Side-chain replacements in a minibinder against a cell wall galactomannoprotein from Cordycipitaceae

Target sequence: MRLLGLFSVFGLLVAAKAADFQTVRDDIANISAVLQHLDTDAKGIQAGSVGIARSLQLEVDSVQVHKLLLSTTGDTKAAPPFEDHSIDVGGDFLNLQPVINGLLKTITDLQPNLKELSPVVLAILYQLKQDSDVLGKEVAGKLSADFQTVAQQVLGEIDDQFNTAITTFGGKKT

Starting binder sequence: MEDDDELLERMRRLAAEAAGPDLSPKRLQEIIDEFLELMLDAFGADDDIKEQIFDSLREARREARRRRR

The structures and outcomes below are computed rather than measured, so real binding may differ.

1. The first trial is F43I. The binder's Phe43, in helix 2, packs against the target's Val63, His66, Ile124 and Gln127 and makes a backbone hydrogen bond with His66. Predicted binding is unchanged, and the starting design stays. Isoleucine keeps these contacts except the one with Ile124, while the binder's Ala42 loses touch with Val63. The aromatic ring appears to be dispensable here.

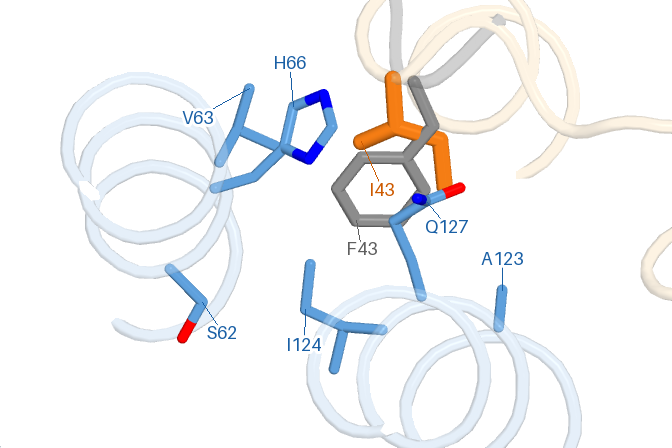
F43I beside the target's Val63, His66, Ile124 and Gln127, with the old side chain in gray, the new one in orange and target residues in blue. These views use one predicted model apiece and draw its polar contacts as dashes; the text follows the consensus of the predictions, so the two can differ.

2. F43L replaces the same phenylalanine, lying against the target's Val63, His66, Ile124 and Gln127. This design outperforms the starting one in silico and becomes the best design so far. Leucine holds all four contacts and the backbone hydrogen bond, although the binder's Met39 parts from Ile124 and its Ala42 from Val63. Leucine may fit more easily than the rigid ring, and since it branches farther from the backbone than isoleucine, it may reach Ile124 better.

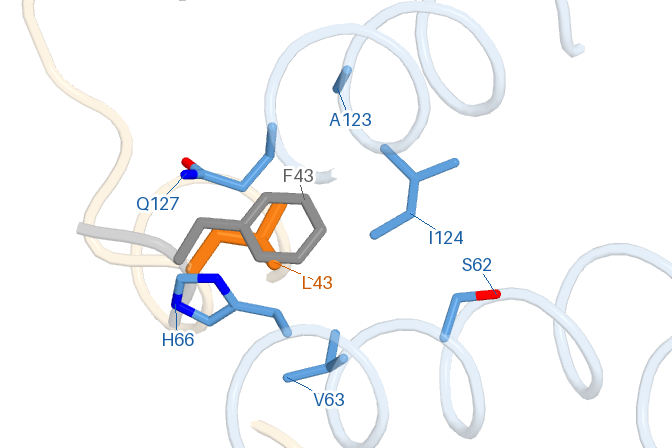
F43L among the target's Val63, His66, Ile124 and Gln127.

3. R12S shortens the binder's Arg12, in helix 1, which rests on the target's Val60. The model finds no real difference, so arginine stays. Serine only grazes the target's Gln57 and Val60, which suggests that the long side chain and its charge contribute little.

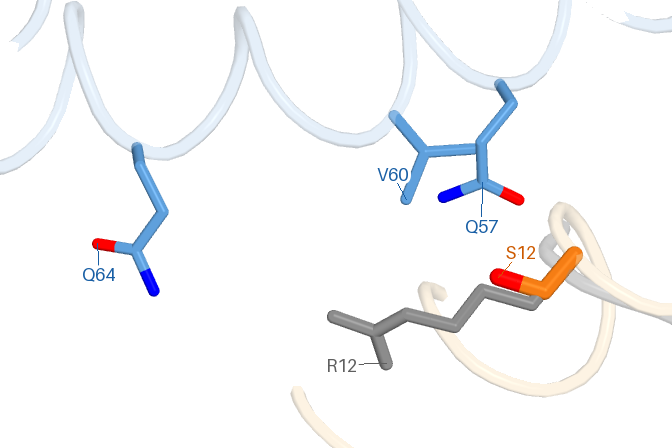
R12S near the target's Gln57, Val60 and Gln64.

4. L36K puts lysine in place of the binder's Leu36, which packs from helix 2 onto the target's Pro119 and Val120. The result is a large predicted loss, and the replacement is dropped. Lysine keeps Pro119 but loses Val120. Other contacts shift too, with the binder's Asp4 no longer packing on the target's Lys67. Proline and valine offer a nonpolar surface, where a charged side chain is probably costly to bury.

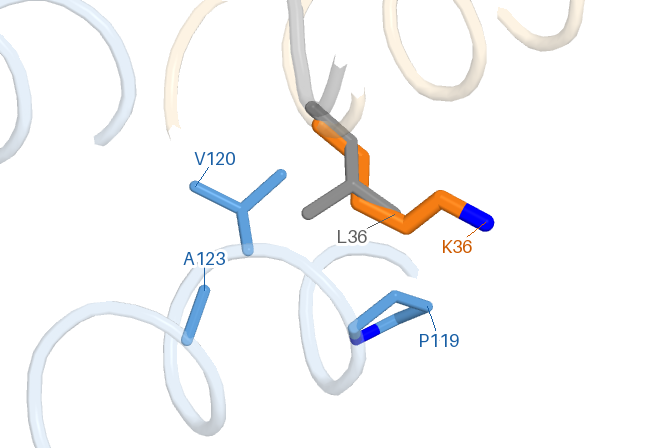
L36K facing the target's Pro119, Val120 and Ala123.

5. In S56E the residue replaced is the binder's Ser56, in helix 3, which only brushes the target's Leu122 and Gly170. Predicted binding stays about level, and serine is retained. Glutamate packs on Leu122 and hydrogen-bonds to the target's Tyr126. A new hydrogen bond need not be a net gain, perhaps because both partners give up bonds to water to form it.

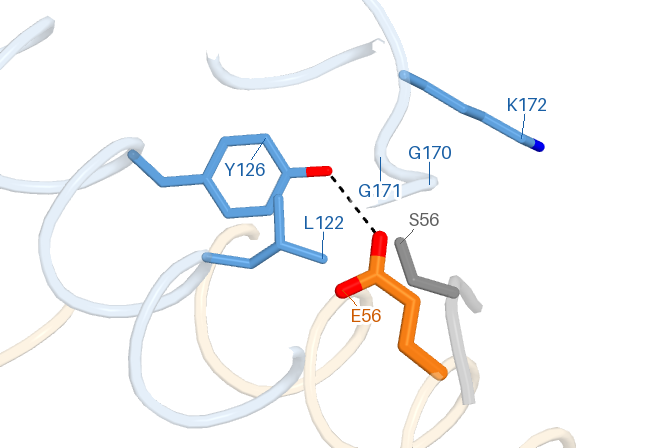
S56E with the target's Leu122, Tyr126 and Gly170.

6. This trial combines I32L and L36I in helix 2. The binder's Ile32 touches the target's Glu116 and Leu117, and its Leu36 covers Pro119 and Val120. The pair is predicted to bind much more weakly than the best design so far, and neither replacement is kept. Leu32 lies against the target's Ile52 and Leu56 instead, and Ile36 holds only Val120. Among other shifts, the binder's Phe35 loses Val120 and its Asp46 loses a hydrogen bond to the target's Gln130. Both replacements preserve size and hydrophobicity, so shape is the likely issue, though their separate effects are unknown.

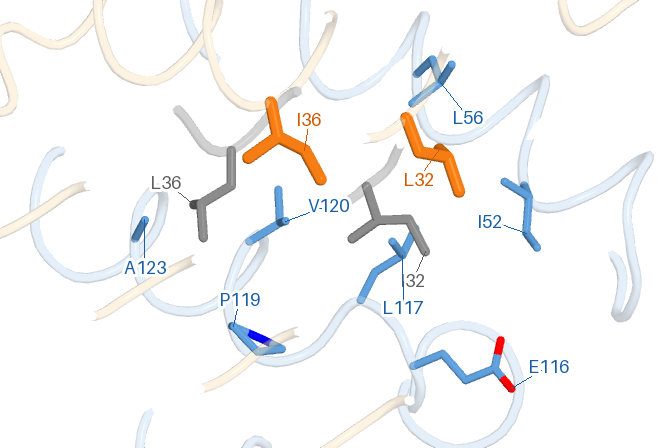
I32L and L36I with the target's Ile52, Leu56, Glu116, Leu117, Pro119 and Val120.

7. I31V trims the binder's Ile31, a helix 2 residue in faint contact with the target's Leu56. There is no appreciable predicted gain or loss, and isoleucine remains. Valine makes the same faint contact, so the missing carbon probably does little at the interface.

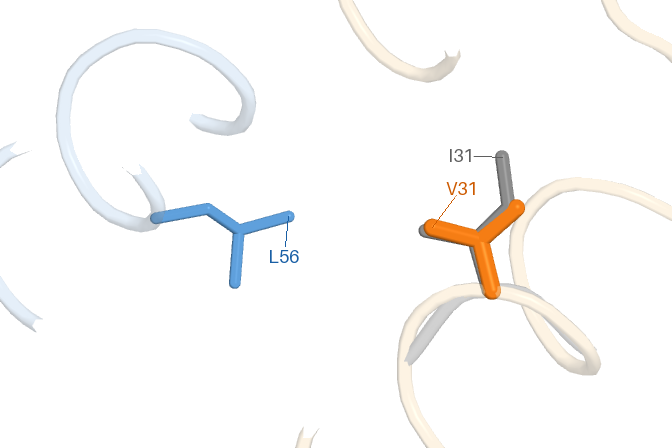
I31V next to the target's Leu56.

8. F35W enlarges the binder's Phe35, which sits in helix 2 against the target's Leu56, Glu59, Val60 and Val120. By the model, this design is far less likely to bind, and it is set aside. Tryptophan touches the same residues, so the contacts alone do not explain the loss. Its larger ring system may crowd a site that phenylalanine already fills.

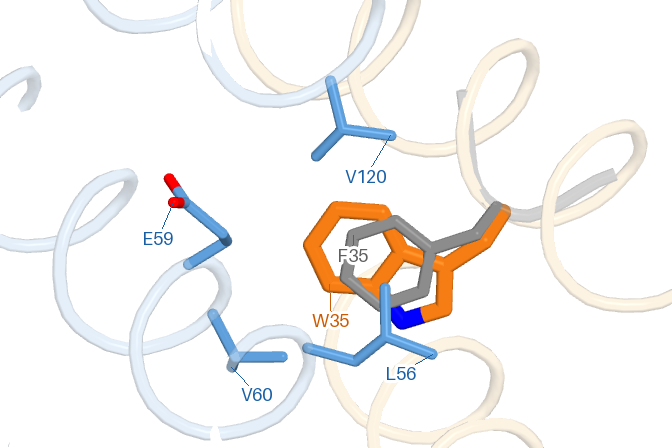
F35W against the target's Leu56, Glu59, Val60 and Val120.

9. A15R and I31Q are made together. The binder's Ala15, in helix 1, packs on the target's Leu56 and Gln57, while its Ile31 just reaches that same leucine. Predicted binding is sharply reduced, and both are discarded. Arg15 leaves Leu56, touches the target's Ala53 and hydrogen-bonds to Gln57, and Gln31 has no lasting target contact. The binder's Leu8, Arg12 and Ala18 all lose contacts while its Met11 and Leu14 gain some. This suggests that arginine's bulk displaces helix 1, but the polar glutamine may share the blame.

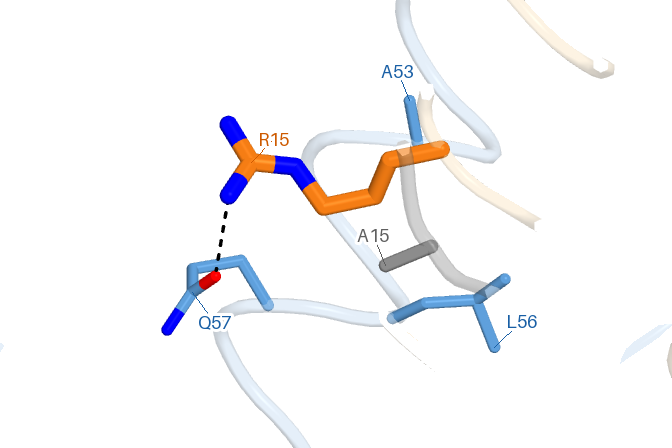
A15R with the target's Ala53, Leu56 and Gln57.

10. M11F and A15H both bring rings into helix 1, where the binder's Met11 lies on the target's Val60 and its Ala15 on Leu56 and Gln57. The design underperforms badly in silico and is not carried forward. The model cannot place the binder with confidence, so no new contacts can be described. Crowding on this face of the helix is plausible, from either replacement or both.

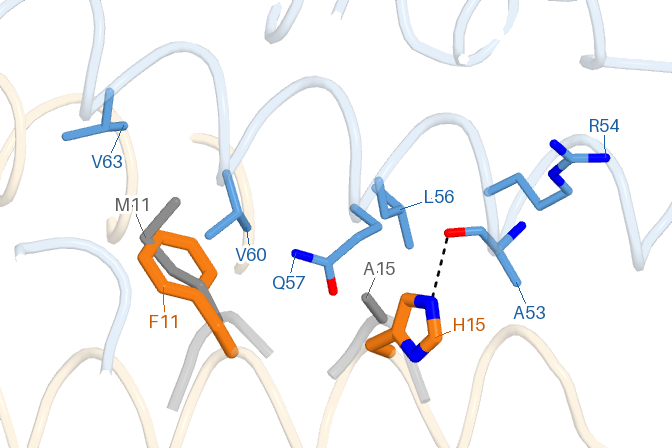
A15H and M11F near the target's Leu56, Gln57 and Val60.

11. I53V shortens the binder's Ile53, which packs from helix 3 against the target's Leu122, Ala123 and Tyr126. Predicted binding is improved, making this the best design so far, with Leu43 and Val53. Valine keeps Ala123, gives up the other two and picks up the target's Pro119. The smaller hydrophobic side chain may let helix 3 settle more comfortably against this surface.

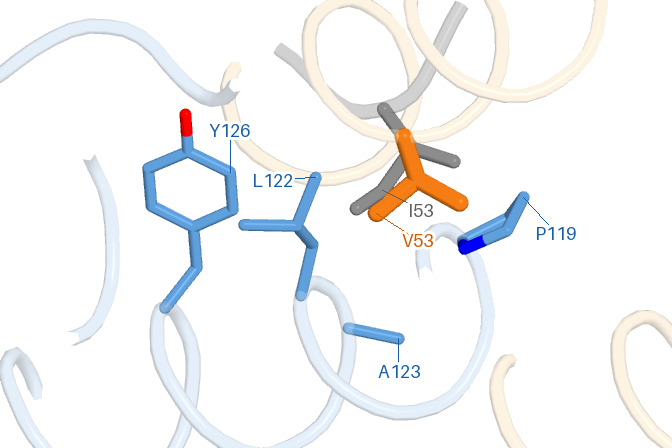
I53V beside the target's Pro119, Leu122, Ala123 and Tyr126.

12. This trial pairs M39Q with A60V. The binder's Met39, in helix 2, rests on the target's Val120, and its Ala60, in helix 3, makes no consistent target contact. Together they give a predicted gain, and both join the best design so far. Gln39 still packs on Val120 and also hydrogen-bonds to its backbone. The binder's new Val60 reaches the target's Glu116, and its Leu8 adds a contact with the target's Val60. A polar bond that preserves packing could help, as could the added nonpolar surface, but the trial cannot separate them.

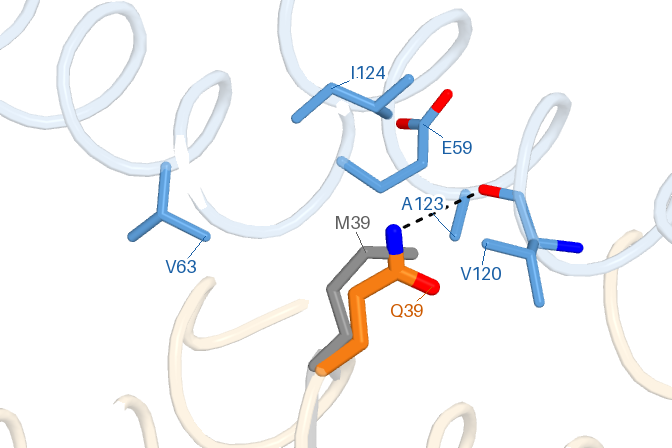
M39Q with the target's Val120, Ala123 and Ile124.

13. K26E reverses the charge of the binder's Lys26, a helix 2 residue with no regular target contact, and L57A shortens its Leu57, which lies on the target's Pro119 from helix 3. The design performs about equally in silico, and neither replacement is adopted. Glu26 also stays clear of the target, and Ala57 still touches Pro119. The binder's Val53 gains the target's Leu122, while its Leu8 loses the target's Val60. Both positions seem tolerant, unless opposite effects cancel.

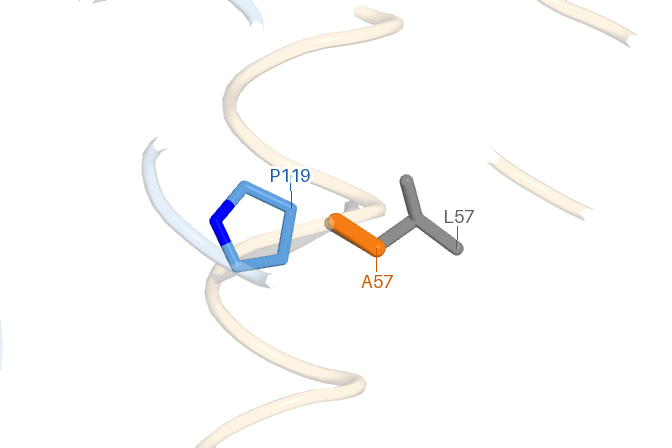
L57A next to the target's Pro119.

14. S56N replaces the binder's Ser56, which now packs on the target's Pro119. The design is about as likely to bind, by the model, so serine stays. Asparagine touches the target's Pro119 and Leu122 and hydrogen-bonds to Ser118 and the backbone of Phe169. Meanwhile the binder's Gln52 loses a hydrogen bond to Tyr126, and its Val60 leaves Glu116. These changes may offset each other, and as with glutamate, new polar bonds at this position bring no predicted advantage.

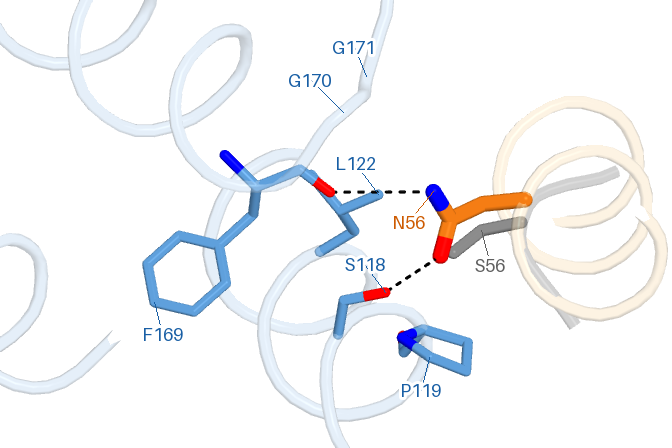
S56N among the target's Ser118, Pro119, Leu122 and Phe169.

15. R12S is tried on the present background, where the binder's Arg12 still lies on the target's Val60. Predicted binding is essentially unchanged, and arginine is kept. This time serine hydrogen-bonds to the target's Gln57, possibly a fair exchange for the lost packing.

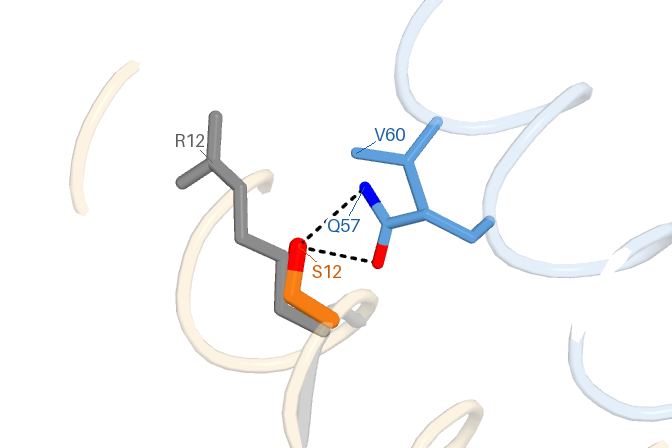
R12S with the target's Gln57 and Val60.

The best design overall comes from trial 12 and carries M39Q, F43L, I53V and A60V. Its interface is modelled with confidence, and it is predicted to bind much more tightly than the starting design.

Final binder sequence: MEDDDELLERMRRLAAEAAGPDLSPKRLQEIIDEFLELQLDALGADDDIKEQVFDSLREVRREARRRRR

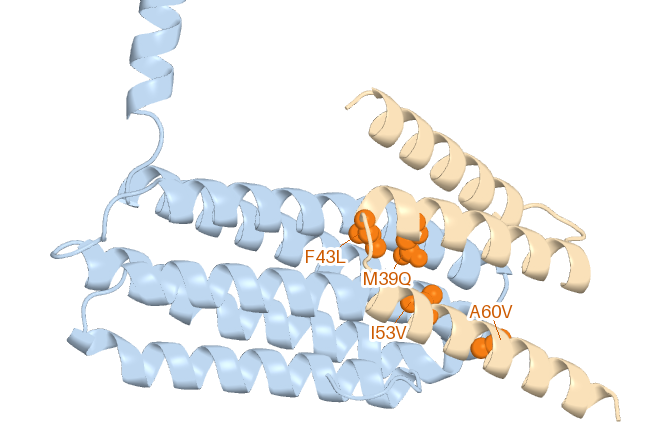
The whole final complex, with the target in pale blue, the binder in pale orange and the side chains that differ from the start as orange spheres.

For this target, the predictions favor closely fitted hydrophobic side chains along binder helix 2. Phe35 meets the target's Leu56, Glu59, Val60 and Val120, while Ile32 covers Glu116 and Leu117, and Leu36 covers Pro119 and Val120. At binder position 43, leucine is preferred to phenylalanine or isoleucine against the target's Val63, His66, Ile124 and Gln127. In helix 3, a compact valine at position 53 suits the target's Pro119 and Ala123. The binder's Gln39, bonded to the backbone of the target's Val120, and its Val60, against Glu116, are favored as a pair.

Binder helix 1 appears to need a small residue at position 15, although the evidence comes only from paired replacements. The binder's Asp4 forms a salt bridge with the target's Lys67 and its Asp46 hydrogen-bonds to Gln130, but neither is tested directly. Binder positions 12 and 56 accept the polar alternatives tried, without predicted benefit. The predictions argue against lysine at binder position 36, tryptophan at 35, exchanging the isomers at 32 and 36 together, and added bulk around Ala15.